# Mutating a nanobody against a HEAT repeat protein

Our target was a HEAT repeat domain-containing protein from Methanocorpusculaceae: MEELFNALKSEKLEERHAAVSLMAERARENPEAAKQIVSALQEADMNGRWYLGRALVKTGPSVIPLLTAEAETEKDAGVLKYYGAVLASFGETAVESLLALFASENAAARGMAGAALEKIGEPALEPLLAAANSENSTVKICAGIVLMKLGVYNY

We started from this nanobody, numbered sequentially along its chain: QVQLVESGGGVVQAGGSLRLSCAASGSIGNEIFMAWYRQAPGNVRRLVAAIWKKNGRTNYEDSVRGRFTISRDNAENTVSLQMNSLKPEDTAIYYCNVLERSSGGRLYPNSWGQGTQVTVSS

Backbone model:
Amino acid sequence: MEELFNALKSEKLEERHAAVSLMAERARENPEAAKQIVSALQEADMNGRWYLGRALVKTGPSVIPLLTAEAETEKDAGVLKYYGAVLASFGETAVESLLALFASENAAARGMAGAALEKIGEPALEPLLAAANSENSTVKICAGIVLMKLGVYNY
Amino acid sequence: QVQLVESGGGVVQAGGSLRLSCAASGSIGNEIFMAWYRQAPGNVRRLVAAIWKKNGRTNYEDSVRGRFTISRDNAENTVSLQMNSLKPEDTAIYYCNVLERSSGGRLYPNSWGQGTQVTVSS
Repeated sequence: MEELFNALKSEKLEERHAAVSLMAERARENPEAAKQIVSALQEADMNGRWYLGRALVKTGPSVIPLLTAEAETEKDAGVLKYYGAVLASFGETAVESLLALFASENAAARGMAGAALEKIGEPALEPLLAAANSENSTVKICAGIVLMKLGVYNY
Repeated sequence: QVQLVESGGGVVQAGGSLRLSCAASGSIGNEIFMAWYRQAPGNVRRLVAAIWKKNGRTNYEDSVRGRFTISRDNAENTVSLQMNSLKPEDTAIYYCNVLERSSGGRLYPNSWGQGTQVTVSS
């Protein structure tokens, strides 16, 4: 994996894209490779995070449990923004996992989940309406905020 | 463009019933759901009930679940709200709308109608 992370610094675009594709292949075959990509993303600069986020997107929805588990304890808004972008790219497939984060003790993770659900849009709408009636007051409030931003609630 | 006309409001005693009706005229584009909203004085317009085009499922605000029923008549292109066991806190102007997906993919309501006043006296 380290050789692939170093290839992201190449001056050649082709080499950077090849590294992203290989990372995704390894992460689809080996969960430990997916964890290494996430660990590298946490430590990378903005340019590195962009490519590492692309690798997670190419890996596919199998990374959803990893990213939501990492979000539970992540306080860095910059890191969470990339987790949210990757999760949102999976669309409807990520909705249930993102809604579960509304119950998180981590306010930053709740905020990231809301932003990702907002970006997903229509596929999230019916589950958000159900969540807005949750007995859990934090879940209810978080879902209501997203529904307002989607233009469903307050007019 | 869609035009929405609400009707069926009025004054009723607590515990009573009303049936609201909404006629949607014009060309409905990328419809997601039809819905009823309500606005009490000094408050924002809030979603009360929705009925989904895709699968006909319904969603309700907790305070009205079990008392209100949204239904759609596809032949007449109308949406209705049966309101039973009305309470003073149900007093509001009721609006219907159609939530659509724009060409850019965002969701938004159509232009609002005049609404219909529901007043529940104790």

All the structures and binding effects here were predicted by computation, and none was measured.

## 1. P109L

We began in the nanobody's CDR3, where Pro109 rested against the target's Tyr155, and changed it to leucine. Relative to the incumbent, our starting design, P109L was predicted to weaken the association.

Leu109 found no lasting contact, and the pose shifted. The binder's Tyr108 and Asn110 picked up hydrogen bonds to the target backbone at Glu122 and Gly151, respectively, but these evidently did not compensate.

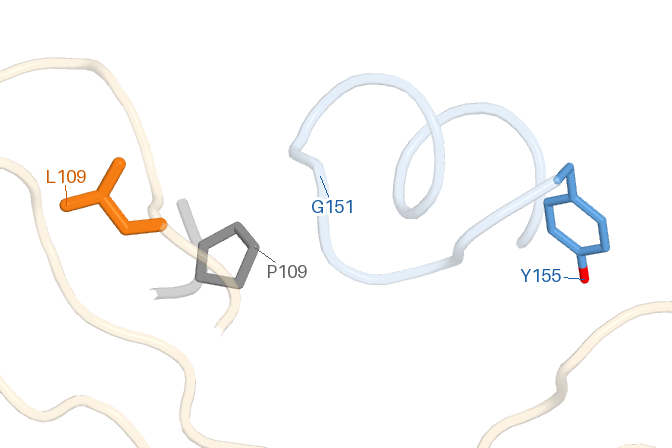
P109L beside target Gly151 and Tyr155, with the old side chain in gray, the new one in orange and target residues in blue. Dashes in these pictures mark polar contacts in a single prediction; the description keeps to bonds found in a majority of the models.

## 2. I32T

Over in CDR1, Ile32 lay against the target's Glu122, and I32T made it smaller and more polar. With the incumbent as reference, the mutant's predicted binding came out worse.

Threonine lost steady hold of the target, although the binder's Arg46 now met target Tyr155 and its Arg106 paired with target Glu118. Isoleucine had probably been covering the nonpolar stem of Glu122, which takes some hydrocarbon bulk.

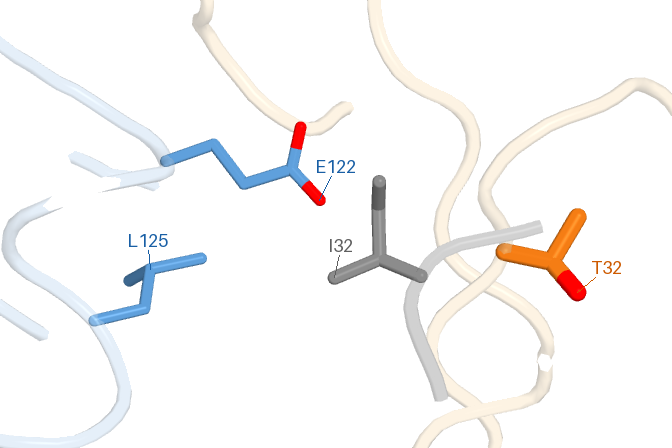
I32T with target Glu122 and Leu125.

## 3. F33V

Next door, the binder's Phe33 leaned on the target's Val152, and F33V traded its ring for a short branched chain. On the target, this was a large predicted impairment.

No reliable pose emerged, so we had no new contacts to inspect. Valine is hydrophobic too, which suggests that the ring's size and reach mattered.

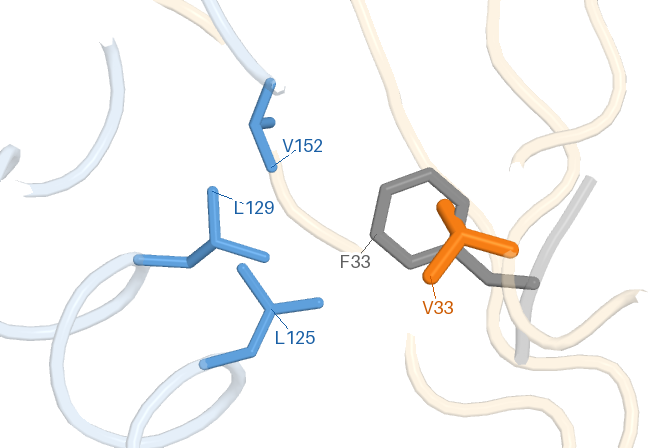
F33V with target Leu125, Leu129 and Val152.

## 4. P109E

P109E put a negative charge in place of the CDR3 proline that touched target Tyr155. Compared with the incumbent, it loosened the predicted association.

Glu109 made no consistent contact. The binder's Tyr108 settled against target Glu122 and Leu150 and bonded to the Glu122 backbone, yet losing the proline's packing or rigidity apparently counted for more.

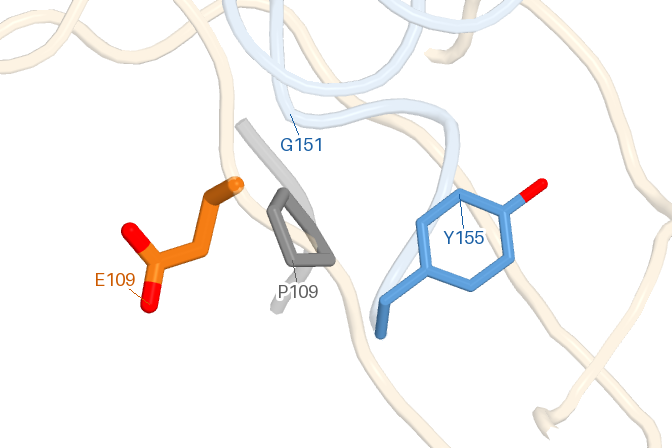
P109E with target Gly151 and Tyr155.

## 5. P109T

What about a small, uncharged threonine in place of that proline against target Tyr155? Judged against the incumbent, P109T was predicted to bind worse.

The complex could not be placed with confidence. Three quite different replacements had now fallen short, hinting that, in this background, proline's ring helped hold the loop against the target.

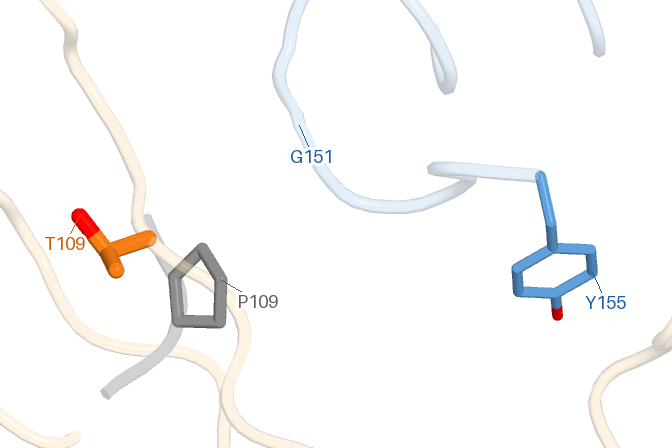
P109T with target Gly151 and Tyr155.

## 6. I32H

Back in CDR1, I32H swapped the isoleucine touching target Glu122 for a flat, polar ring. For binding, the prediction was a severe impairment.

The model offered no trustworthy pose. You might expect histidine to pair well with glutamate, but it is mostly uncharged at neutral pH, and its shape may have been a poor substitute.

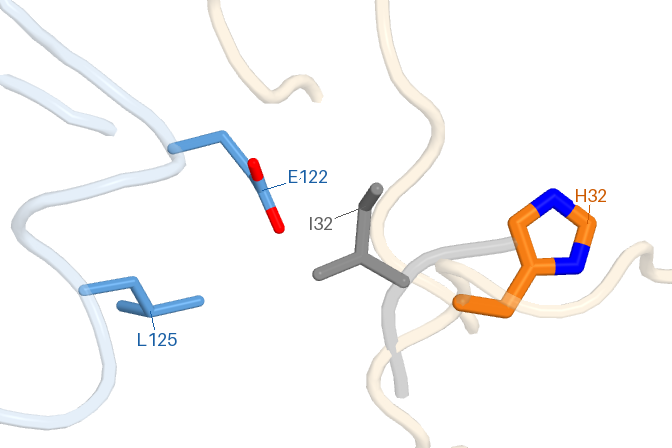
I32H with target Glu122 and Leu125.

## 7. I32A

I32A trimmed the same isoleucine, still resting on target Glu122, to a methyl group. Relative to the incumbent, this was computed to weaken the association.

Ala32 only grazed Glu122. The binder's Arg101 added packing there, while its Asp62 lost a backbone hydrogen bond to target Asn133. Alanine adds no polarity, so missing bulk seemed enough to cost something.

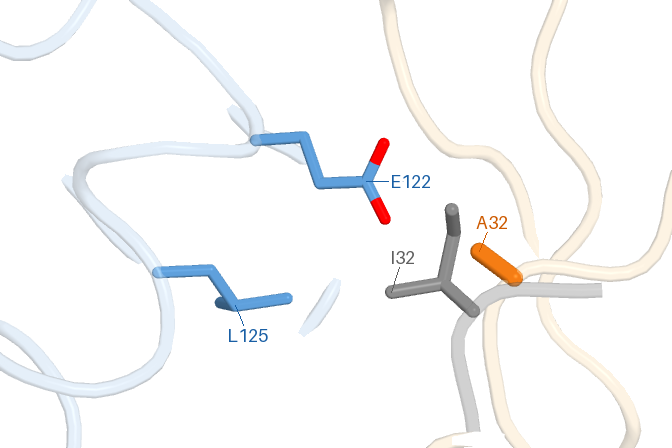
I32A with target Glu122 and Leu125.

## 8. L99Y

In CDR3, Leu99 sat against the target's Val152, and L99Y brought in an aromatic ring with a hydroxyl. With the incumbent as reference, predicted binding came out better.

Tyr99 kept the Val152 contact, extended onto target Gly151 and hydrogen-bonded to its backbone. Tyrosine probably suited this loop because it could both cover nonpolar surface and meet an exposed peptide group. This mutant became the incumbent.

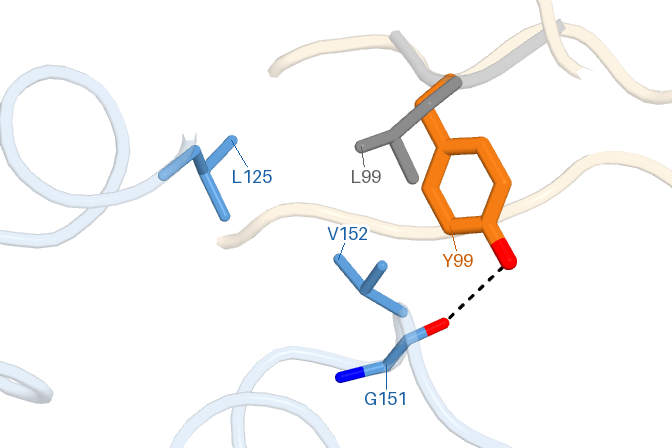
L99Y with target Leu125, Gly151 and Val152.

## 9. L107A

Further along CDR3, Leu107 touched target Glu122 and Leu125, and L107A removed most of its side chain. On the target, the prediction was roughly a wash.

Ala107 merely brushed target Leu125 and Leu150. So a residue could sit in the interface and apparently contribute little. We kept the incumbent.

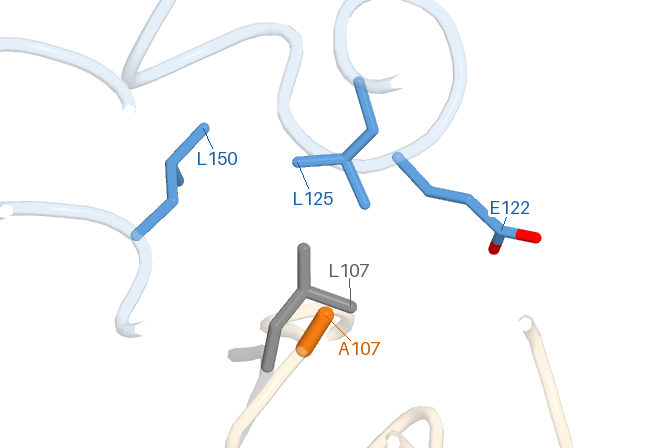
L107A with target Glu122, Leu125 and Leu150.

## 10. P109Q

With Tyr99 in place, the binder's Pro109 only skimmed target Gly151, and we changed it to glutamine. Compared with the incumbent, P109Q strengthened the predicted association.

Gln109 itself made no stable contact; the changes were around it. The binder's Tyr99 left target Gly151, gained packing on Leu125 and bonded to the Leu150 backbone. Its Tyr108 reached target Gly121, and its Trp52 let go of target Leu129.

Why would replacing proline help now? Perhaps it had become dispensable once it no longer lay against Tyr155, and releasing it let the loop resettle. But the earlier replacements were all made alongside Leu99, so we could not separate glutamine's effect from the background's. The new incumbent carried L99Y and P109Q.

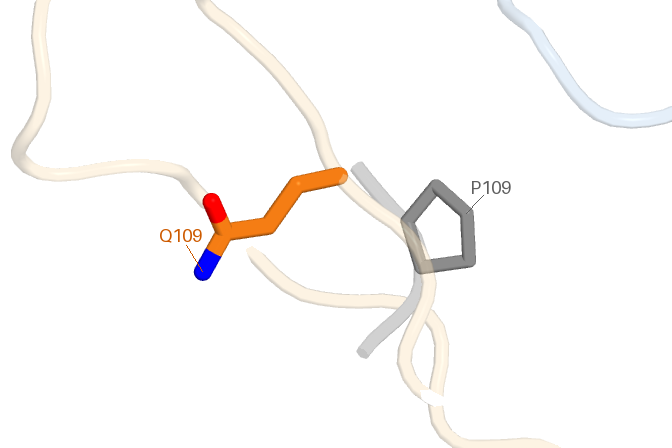
P109Q, with the old binder laid onto the new pose and no target residue near enough to be drawn.

## 11. N55R

In CDR2, Asn55 made glancing contact with target Glu126, and N55R offered that acid a positive charge. Judged against the incumbent, the mutant was predicted to bind about equally well.

Arg55 never settled on the target, possibly because the binder's Arg57 already paired with Glu126. A nearby opposite charge did not guarantee a salt bridge, and Asn55 stayed.

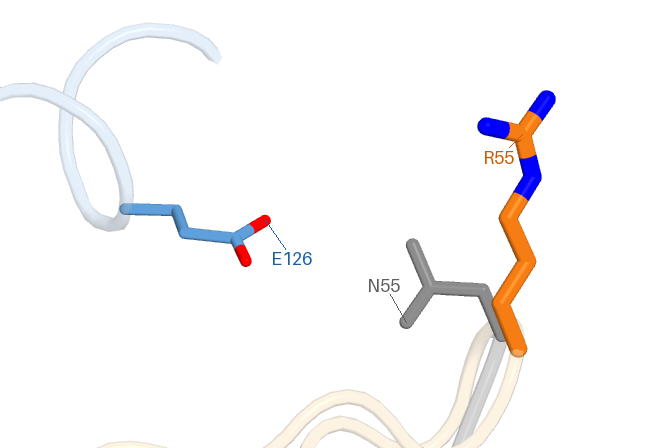
N55R with target Glu126.

## 12. Y99L

The binder's Tyr99 now lay across target Leu125, Leu150 and Val152 and bonded to the Leu150 backbone. Y99L restored the original leucine while keeping Gln109. For binding, this was a major predicted impairment.

No dependable pose was found. Leucine lacks both the ring and the hydroxyl, and the benefit of Gln109 seemed to rely on having tyrosine here.

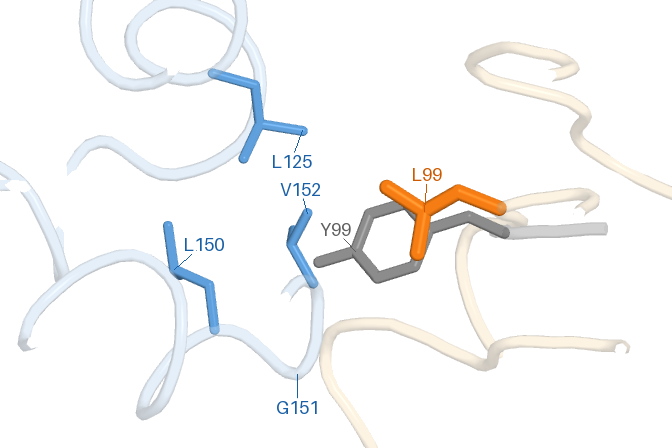
Y99L with target Leu125, Leu150, Gly151 and Val152.

## 13. I32H

We came back to I32H in this newer background, where Ile32 still touched target Glu122. Relative to the incumbent, it was predicted to weaken the association sharply.

His32 did lie against Glu122, and the binder's Leu47 gained target Leu129. However, the binder's Arg101 lost its salt bridge to Glu122, and its Tyr108 lost both its bond to that residue's backbone and its contact with target Gly121. Histidine apparently kept its own contact at its neighbors' expense.

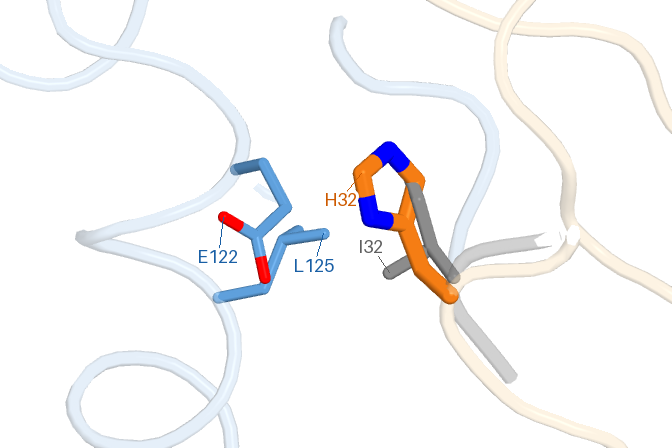
I32H in the newer background, with target Glu122 and Leu125.

## 14. Y99S

Y99S kept a hydroxyl but removed the ring with which Tyr99 covered target Leu125, Leu150 and Val152. With the incumbent as reference, predicted binding came out far worse.

The model could not settle on a pose. Serine is probably too short to cover that patch or reach the backbone. Neither leucine's hydrophobicity nor serine's hydroxyl had stood in for tyrosine.

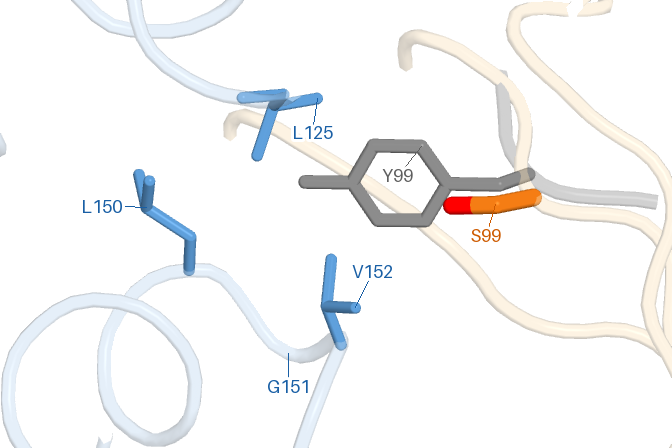
Y99S with target Leu125, Leu150, Gly151 and Val152.

## 15. R101M

Arg101, in CDR3, formed a salt bridge with target Glu122, and R101M replaced it with a long, uncharged chain. On the target, the predicted effect was close to a wash.

Met101 lay against Glu122 instead, while the binder's Tyr108 gave up target Gly121 and Glu122 and gained Gly151. Packing could apparently substitute for the charge pair, but with no clear gain, we kept arginine.

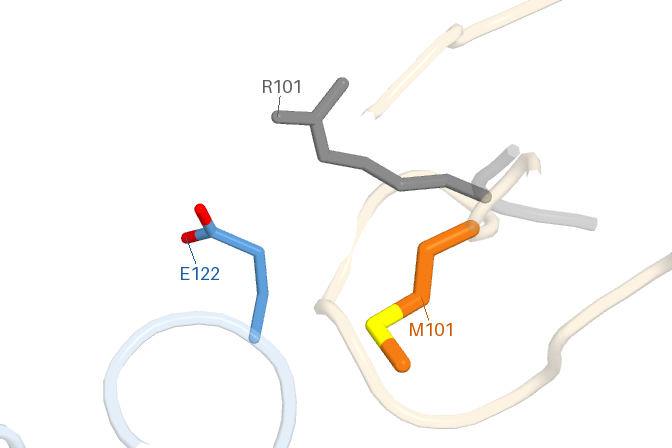
R101M with target Glu122.

## 16. Y108I

In the incumbent, CDR3's Tyr108 touched target Gly121, Glu122 and Leu150 and bonded to the Glu122 backbone. Y108I made it shorter and purely aliphatic. Compared with the incumbent, this loosened the predicted association.

Ile108 held no steady contact. The binder's Asn110 also lost its bond to the target's Gly151 backbone, although Trp52 regained target Leu129. The ring probably both reached the target and steadied the surrounding loop.

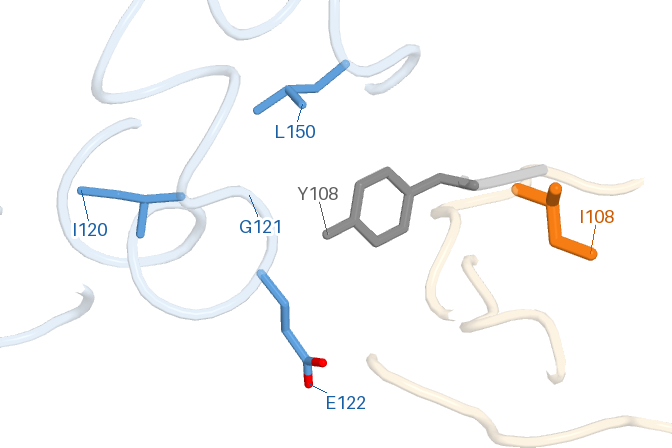
Y108I with target Ile120, Gly121, Glu122 and Leu150.

## 17. N110E

Asn110, also in CDR3, hydrogen-bonded to the target's Gly151 backbone and to its Tyr155. N110E exchanged the amide for a longer, acidic side chain. Judged against the incumbent, the mutant was predicted to bind much worse.

No convincing pose remained. Asparagine can donate a hydrogen bond, whereas a charged glutamate side chain can only accept one, so it may have clashed with a backbone carbonyl.

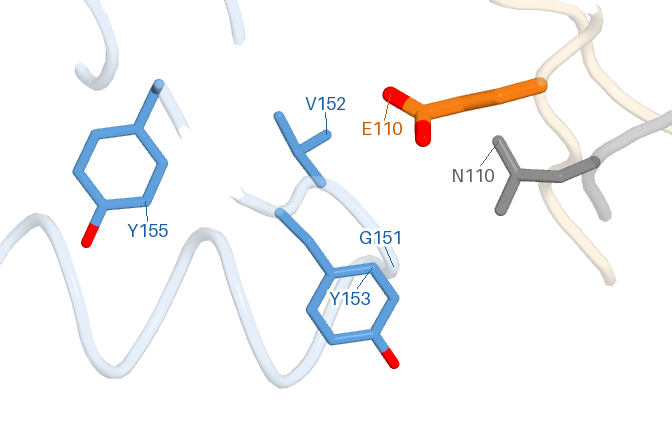
N110E with target Gly151, Val152, Tyr153 and Tyr155.

## What this target wanted

The best design carried L99Y and P109Q and was predicted to bind far better than the start, with a confidently modelled interface: QVQLVESGGGVVQAGGSLRLSCAASGSIGNEIFMAWYRQAPGNVRRLVAAIWKKNGRTNYEDSVRGRFTISRDNAENTVSLQMNSLKPEDTAIYYCNVYERSSGGRLYQNSWGQGTQVTVSS

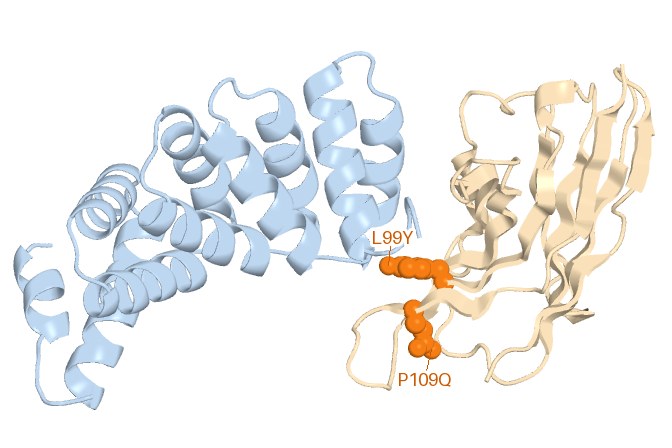
The whole final complex, with the target in pale blue, the binder in pale orange and the side chains that differ from the start as orange spheres.

So what did the predictions favor? Above all, aromatic side chains on the target's nonpolar patch: Tyr99 across Leu125, Leu150 and Val152, and Phe33 against Val152. They also favored hydrogen bonds to the target's loop around Gly151, with a neutral amide at binder position 110. Around target Glu122, they preferred the branched hydrocarbon of Ile32 and the ring of Tyr108.

The binder's Trp52 and Arg57 on target Glu126, and its Tyr37 and Trp112 on target Tyr155, also persisted, though no mutation tested them. Binder positions 55, 101 and 107 tolerated the replacements tried, and Gln109 helped, apparently indirectly, only in the company of Tyr99.

The things to avoid, by these predictions, were shrinking the aromatics at binder positions 33, 99 and 108, putting a small or polar residue at 32, placing an acid at 110, and replacing Pro109 while leucine still occupied 99.